The surface this binder covers is a short loop, with the strand residues on either side of it, and a nearby helix. The loop offers two adjacent leucines among polar and charged neighbours. The target is the small ribosomal subunit protein eS24 from a Candidatus Bathyarchaeota archaeon, and the binder is a helical minibinder of 83 residues.

Target sequence: MKFEVKIMDTKRNDLLRRNEVFFIVSHNGPTPSRIEIREKLANLLRIDVDRVYIVRMKTMTGARNTKGEAHIYDSPEQAKAIEPKHIIARNTPQKEEGEK

Starting binder: NEESEESFEAFRERRREMFRQAMDYIEENYSEEERSEKERDVRLTFRLWFRMFRRAKSEEERREMYRRFLSDAERIMKVLARQ

Modelled complex:
Amino acid sequence: MKFEVKIMDTKRNDLLRRNEVFFIVSHNGPTPSRIEIREKLANLLRIDVDRVYIVRMKTMTGARNTKGEAHIYDSPEQAKAIEPKHIIARNTPQKEEGEK
Amino acid sequence: NEESEESFEAFRERRREMFRQAMDYIEENYSEEERSEKERDVRLTFRLWFRMFRRAKSEEERREMYRRFLSDAERIMKVLARQ
């Protein structure tokens, strides 16, 4: 799926040891999934995807842009400790049967 | 185990002490507008350490969690002081 991610702003939260990243996704088709965007951000920043969590996404009706916010923790352990369980679940890839 | 109970009590006492220190610092040094975010974040971090310490299964793990807690609590105070 073809889309572009642009980081608009990054705020450092040193108490929680994470970056709070605001981004825009430009897309020609359907809105990309959280999983796809998460992987794109990790690749763009050359970091472990297990440090990246999409916490908010908003697409305008008919728009080709989606605004979002991600939390990027200093380590996967910090993420699992701080990020709410429902956000972690939304950022966990679903496996199809037979994949192993 | 008497050693396990003593280490847990030492952790609880030190955690309470460091938490109060951080919260007092925030109240004395941050504007009312800034305080709530800092207080929330400090609470999350200290709650994390309590949970991690309780989940440790051996005395060696407890000592490692305690050392990491002390290091992190000190870091937190330094972060608060830079602002």

All structures and binding changes here come from a computational model, and none has been observed in an experiment.

At the start, the binder's second and third helices meet the target loop of Asp14, Leu15 and Leu16. From the second helix, Asp41 hydrogen bonds to target Asn13, Glu37 pairs with target Lys11, and Leu48 reaches Ala81 on the target helix. From the third, Arg75 hydrogen bonds to the loop backbone and Asp72 pairs with target Arg17. Each variant is built on and compared with the template, meaning the best design so far. Edited residues always belong to the binder.

Glu37→His + Arg75→Val is far less likely to bind, by the model. No reliable pose emerges, so the explanation has to come from the old contacts. Histidine is a poor substitute in the salt bridge to target Lys11, and valine cannot supply arginine's hydrogen bonds to the backbone of target Asp14 and Leu15. Either loss could contribute.

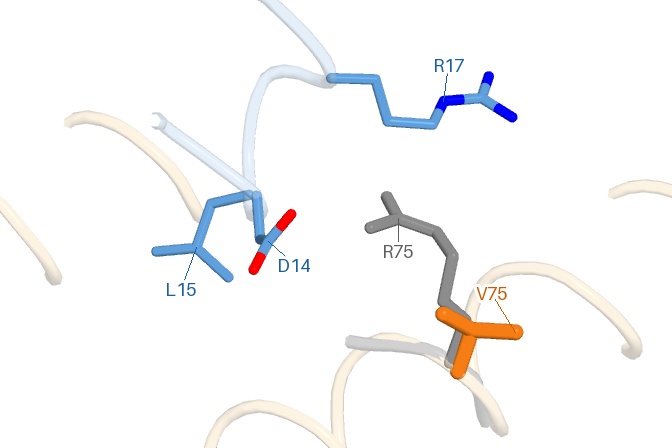
Arg75→Val overlaid on the template's pose near target Asp14, Leu15 and Arg17, with the old side chain gray, the new one orange and target residues blue. Throughout, dashed lines are the polar contacts of just the one model drawn; only those that persist from model to model count as bonds in the text.

Val79→Ile + Leu80→Met underperforms badly in silico, and the model cannot place it with confidence. Both original residues sit on the third helix against target Leu15, with Val79 also touching Asp14. The replacements are still hydrophobic, which suggests that shape matters here too.

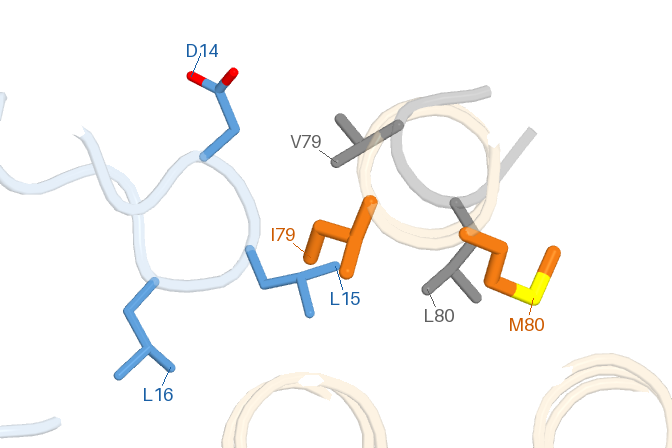
Val79→Ile + Leu80→Met overlaid on the template's pose, with target Asp14, Leu15 and Leu16.

With Lys38→Leu + Leu48→Met, the modelled interaction gets much stronger. Leu48 touches only target Ala81, whereas the longer, flexible methionine also reaches Ile82, plausibly burying more of that hydrophobic patch. Leu38 only grazes target Leu15, which the lysine lies against. The contacts point toward position 48, though the edits are not tested separately. This variant becomes the template.

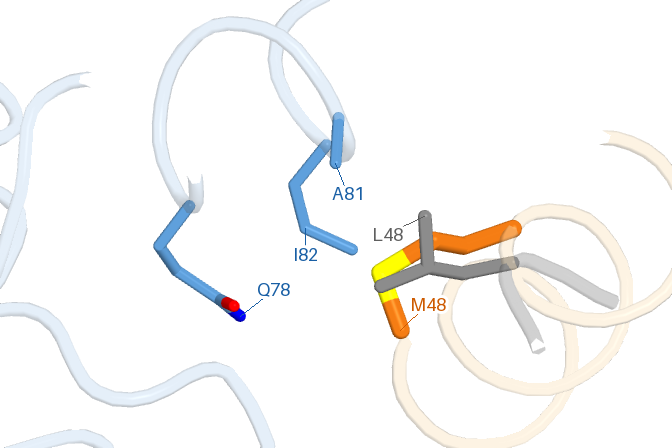
Leu48→Met with target Gln78, Ala81 and Ile82.

Asp41→Met + Leu44→Ile is strongly disfavored by the calculation and yields no dependable pose. In the template, Asp41 hydrogen bonds to target Asn13 while resting on both loop leucines, and Leu44 covers target Leu16. Methionine gives up that carboxylate, and isoleucine moves bulk toward the backbone, so both may disturb the fit.

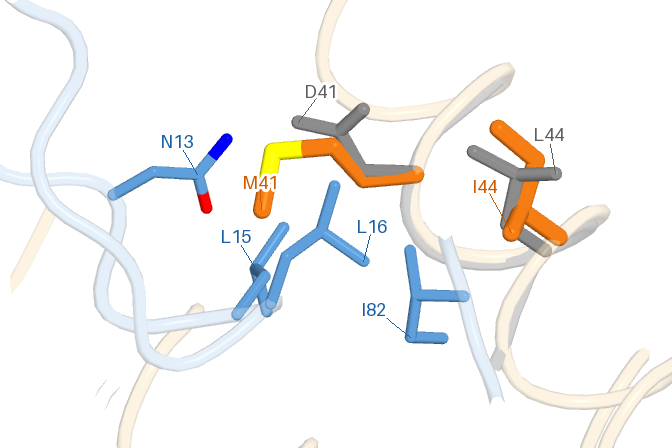
Asp41→Met + Leu44→Ile overlaid on the template's pose, with target Asn13, Leu15, Leu16 and Ile82.

Phe69→Leu + Ile76→Val is predicted to be harmless, with no clear gain. Position 69 has no lasting target contact in either form, and the smaller Val76 still rests on target Leu15. Binder Glu37 is no longer close to the like-charged target Glu20, to no evident benefit. The template stays.

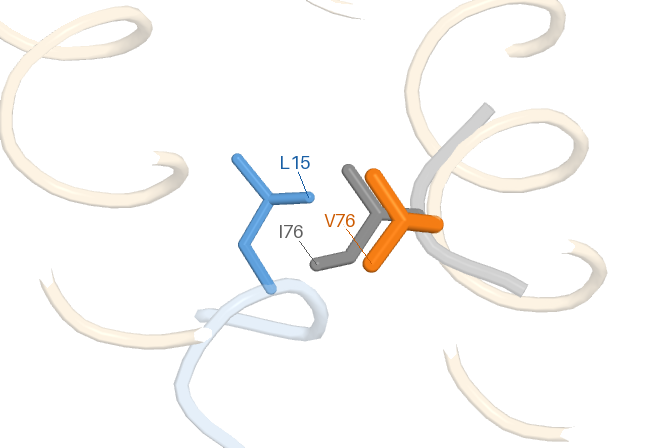
Ile76→Val with target Leu15.

Arg40→Met + Asp41→Glu weakens the modelled interaction. Methionine removes a positive charge near target Arg18, and Glu41 keeps the hydrogen bond to Asn13 and the contacts with both leucines. However, binder Glu37 loses its salt bridge to Lys11, and binder Leu44 comes off Leu16. One possibility is that the longer acid shifts how the second helix sits.

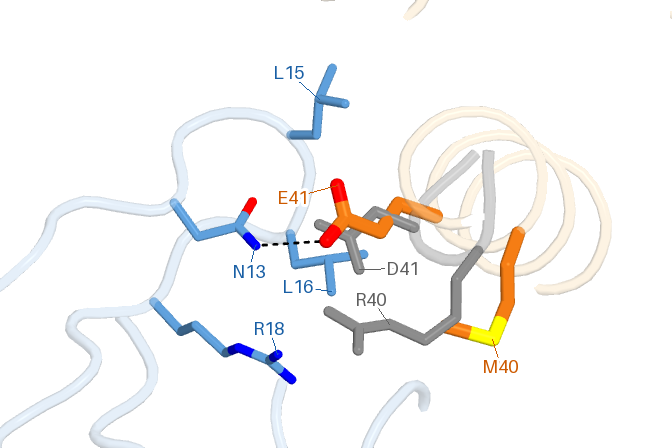
Arg40→Met + Asp41→Glu with target Asn13, Leu15, Leu16 and Arg18.

The calculation heavily disfavors Asp72→Asn + Leu80→Asn, and finds no convincing placement for it. Asp72 only brushes target Arg17 in this template, but neutralizing it removes a potential charge partner. Asn80 puts a polar amide where leucine covers target Leu15, probably a poor match for that hydrocarbon surface.

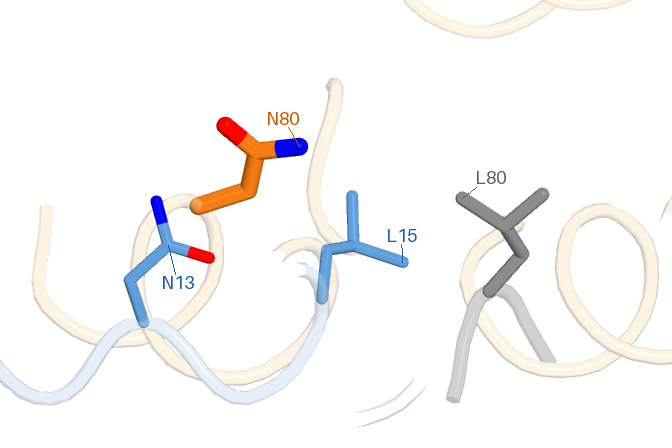
Leu80→Asn overlaid on the template's pose, with target Asn13 and Leu15.

Leu38→Ile + Arg75→Leu is predicted to be very harmful. Position 38 stays in marginal contact with target Leu15. Leu75, however, loses the hydrogen bonds to the backbone of Asp14 and Leu15 and hardly reaches Arg17. That looks like the main cost, and neither removing a positive charge beside Arg17 nor a new bond from binder Thr45 to the Leu15 backbone makes up for it.

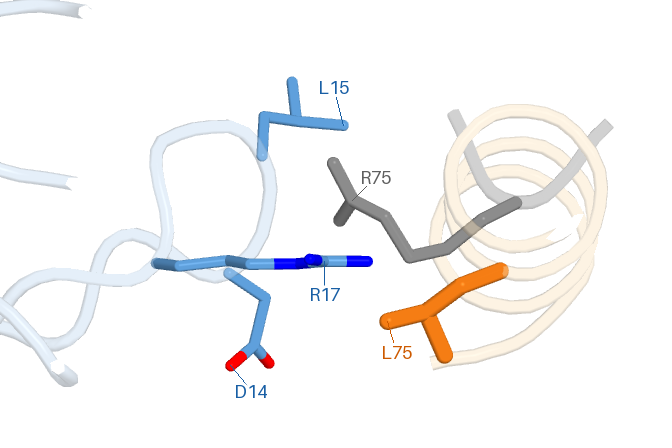
Arg75→Leu with target Asp14, Leu15 and Arg17.

For Asp41→Val + Thr45→Tyr, the modelled interaction gets much weaker. Val41 still lies on the loop leucines but cannot hydrogen bond to target Asn13. Tyr45, despite its size, only skims those leucines and loses threonine's light touch on target Ile82. Binder Met52 gains contact with target Glu77 while the Glu37 salt bridge disappears, hinting at a shifted helix.

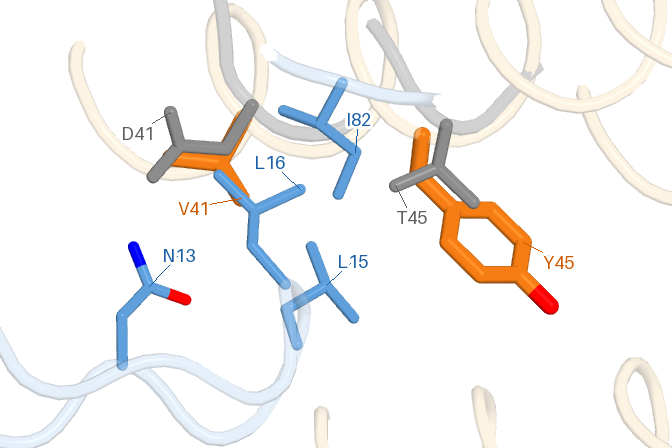
Asp41→Val + Thr45→Tyr with target Asn13, Leu15, Leu16 and Ile82.

Asp41→Ala + Val79→His also falls far short of the template in silico. Ala41 keeps the leucine contacts without the bond to target Asn13, and binder Leu44 loses Leu16. His79 touches target Asp14 and Leu15 as valine does, though with a larger, more polar group. The missing hydrogen bond is a likely contributor, but histidine may share the blame.

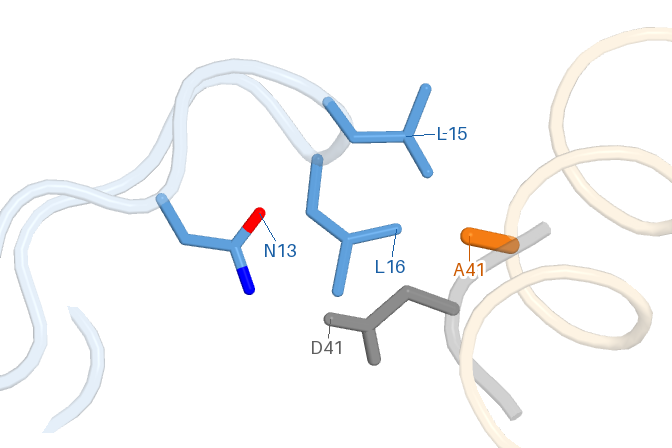
Asp41→Ala with target Asn13, Leu15 and Leu16.

Thr45→Val + Met52→Phe outperforms the template in silico. Valine keeps threonine's shape and its light contacts with target Leu15, Leu16 and Ile82, while replacing a hydroxyl with a methyl in hydrophobic surroundings. Phe52 settles against target Ala81, whereas methionine has no consistent contact. Either change could help, and both are carried into the new template.

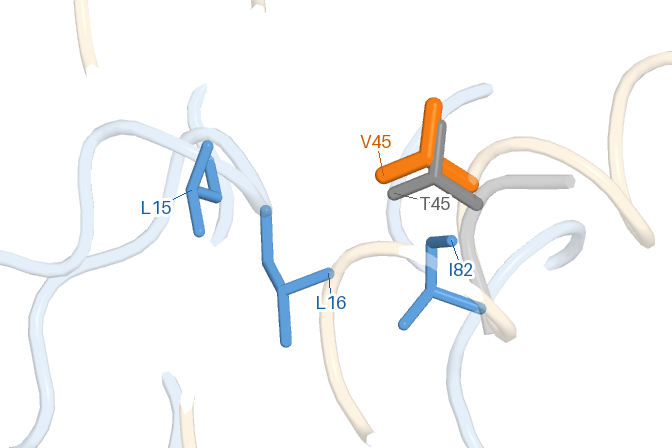
Thr45→Val with target Leu15, Leu16 and Ile82.

Leu44→Val + Arg75→Leu is much less likely to bind, according to the model. Val44 touches target Leu16 and Ile82, just as leucine does in this template. Leu75 again gives up the bonds to the loop backbone and most of its contact with target Arg17. The same loss beside a different partner edit strengthens the case that position 75 is responsible.

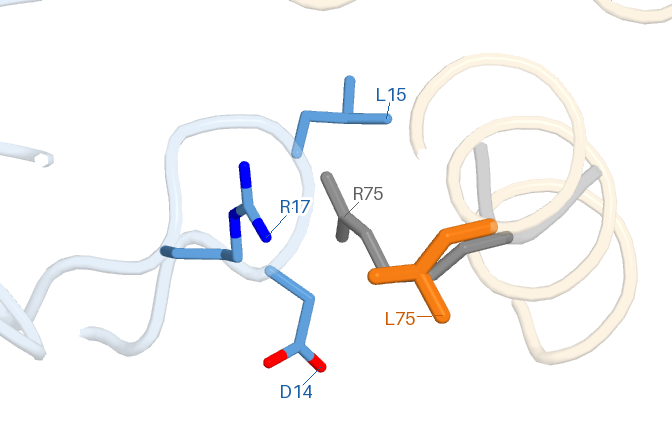
Arg75→Leu with target Asp14, Leu15 and Arg17.

Leu70→Glu + Ile76→Val leaves predicted binding about where it is. Position 70 makes no persistent target contact with either side chain, and Val76 again stays on target Leu15. Position 76 appears able to spare a methyl group, but the template is kept.

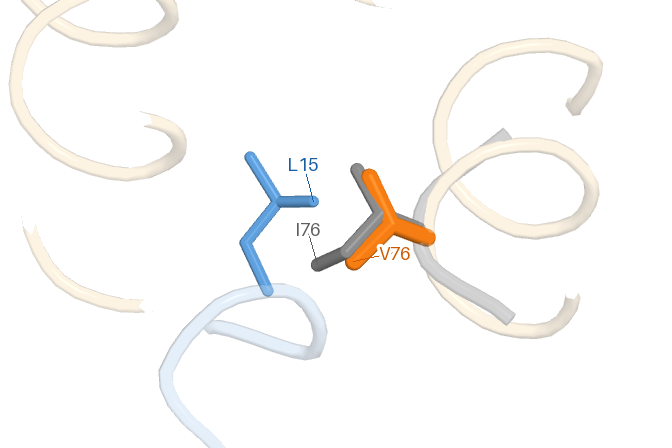
Ile76→Val with target Leu15.

Ile76→Val + Leu80→Ala is disfavored by the calculation. Val76 holds its contact with target Leu15, while Ala80 is too short to keep leucine's. Since valine at 76 is tolerated in two other pairings, the cost probably comes from position 80, or from trimming both neighbours of Leu15 together.

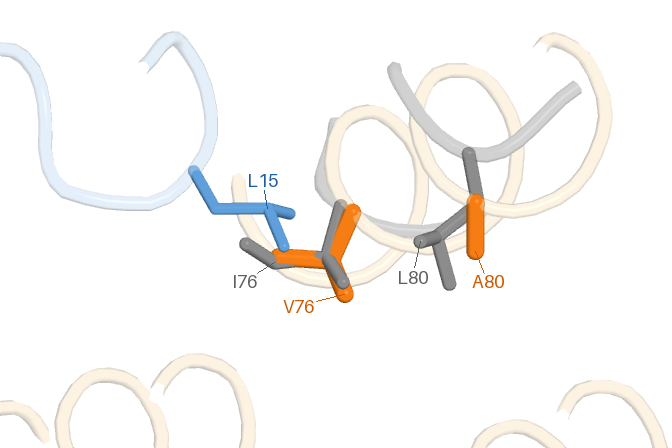
Ile76→Val + Leu80→Ala with target Leu15.

The model rates Glu37→Leu + Asp41→Tyr far less likely to bind and gives it no trustworthy pose. Glu37 has only a faint contact with target Lys11 in this template, so there seems little to lose there. Tyrosine at 41 is the likelier problem, putting a large ring where a small acid fits between target Asn13 and the loop leucines.

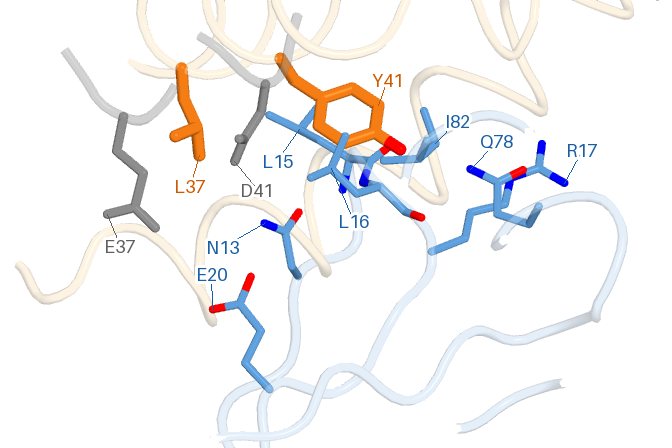
Glu37→Leu + Asp41→Tyr overlaid on the template's pose, with target residues including Asn13, Leu15 and Leu16.

Asp72→Glu + Arg75→His underperforms in silico. Glu72 preserves the salt bridge to target Arg17 and adds packing against it. His75 hydrogen bonds to Arg17 and the Asp14 backbone, but misses the backbone of Leu15. Binder Arg55 also comes near target Lys85, a like charge. Partial retention of the polar contacts may explain why the drop is smaller than in the variants with leucine at 75.

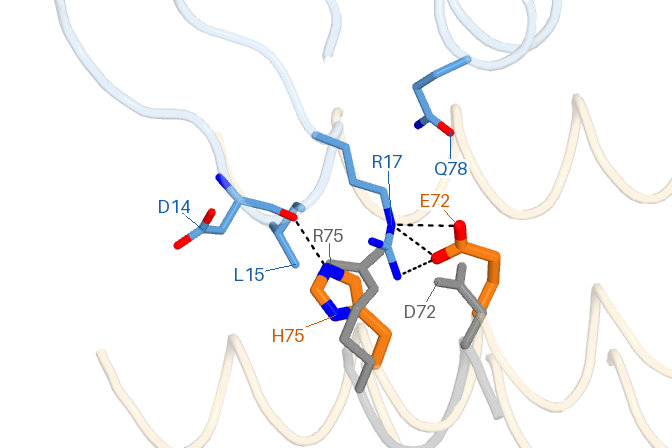
Asp72→Glu + Arg75→His with target Asp14, Leu15, Arg17 and Gln78.

Asp72→Trp + Arg75→Glu is predicted to do great harm. Trp72 lies against target Arg17 and Gln78 but forfeits the salt bridge. Glu75 might seem a natural partner for Arg17, yet it scarcely reaches it, and a carboxylate cannot donate hydrogen bonds to the loop backbone. New packing of binder Val45 on Leu16 and Met48 on Gln78 does not compensate.

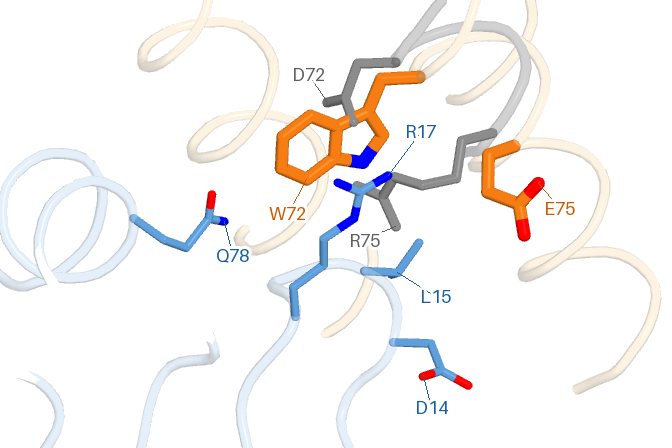
Asp72→Trp + Arg75→Glu with target Asp14, Leu15, Arg17 and Gln78.

Asp72→Ser + Leu80→Met makes the modelled interaction much weaker. Ser72 loses hold of target Arg17, and Met80 only grazes target Leu15. The unedited binder Arg75 also loses its bond to the Leu15 backbone. Asp72 may therefore help position Arg75 and offset the repulsion from Arg17, although poorer packing at 80 could also loosen the loop.

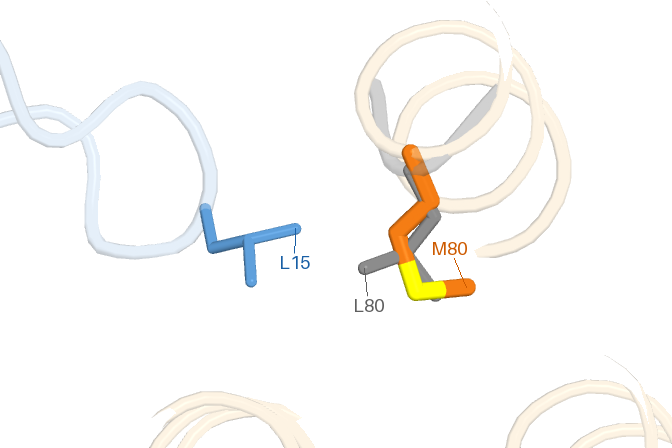
Leu80→Met with target Leu15.

The best design overall carries Lys38→Leu + Thr45→Val + Leu48→Met + Met52→Phe. It is far more likely to bind than the starting design, by the model, and its interface is predicted with confidence.

Final binder: NEESEESFEAFRERRREMFRQAMDYIEENYSEEERSELERDVRLVFRMWFRFFRRAKSEEERREMYRRFLSDAERIMKVLARQ

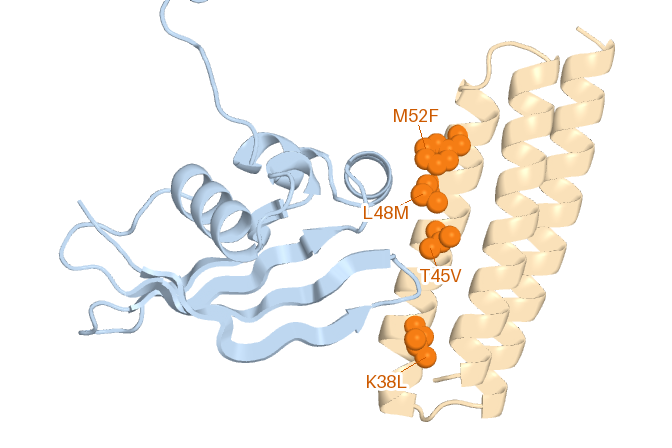
The whole final complex, with the target pale blue, the binder pale orange and side chains that differ from the start as orange spheres.

The predictions favor a binder that grips the target loop with precise polar contacts and surrounds its leucines with well-fitting hydrocarbon. Since all edits come in pairs, preferences at single positions are inferences. On the polar side, they favor aspartate at binder position 41 for target Asn13, arginine at 75 for the backbone of Asp14 and Leu15, and an acid at 72 for Arg17. Around target Leu15, they favor valine at 79, leucine at 80 and either isoleucine or valine at 76, with leucine at 44 covering Leu16 and Ile82.

The predicted gains come with a more hydrophobic second helix, where Met48 covers target Ala81 and Ile82, Phe52 rests on Ala81, and Leu38 and Val45 touch the target lightly. Binder Arg51 also hydrogen bonds to the Ala81 backbone in the final model. The calculation disfavors trading the polar anchors at 41, 72 and 75 for hydrophobic side chains, removing Arg75 just because it sits near a like charge, and making position 80 smaller, polar or more flexible.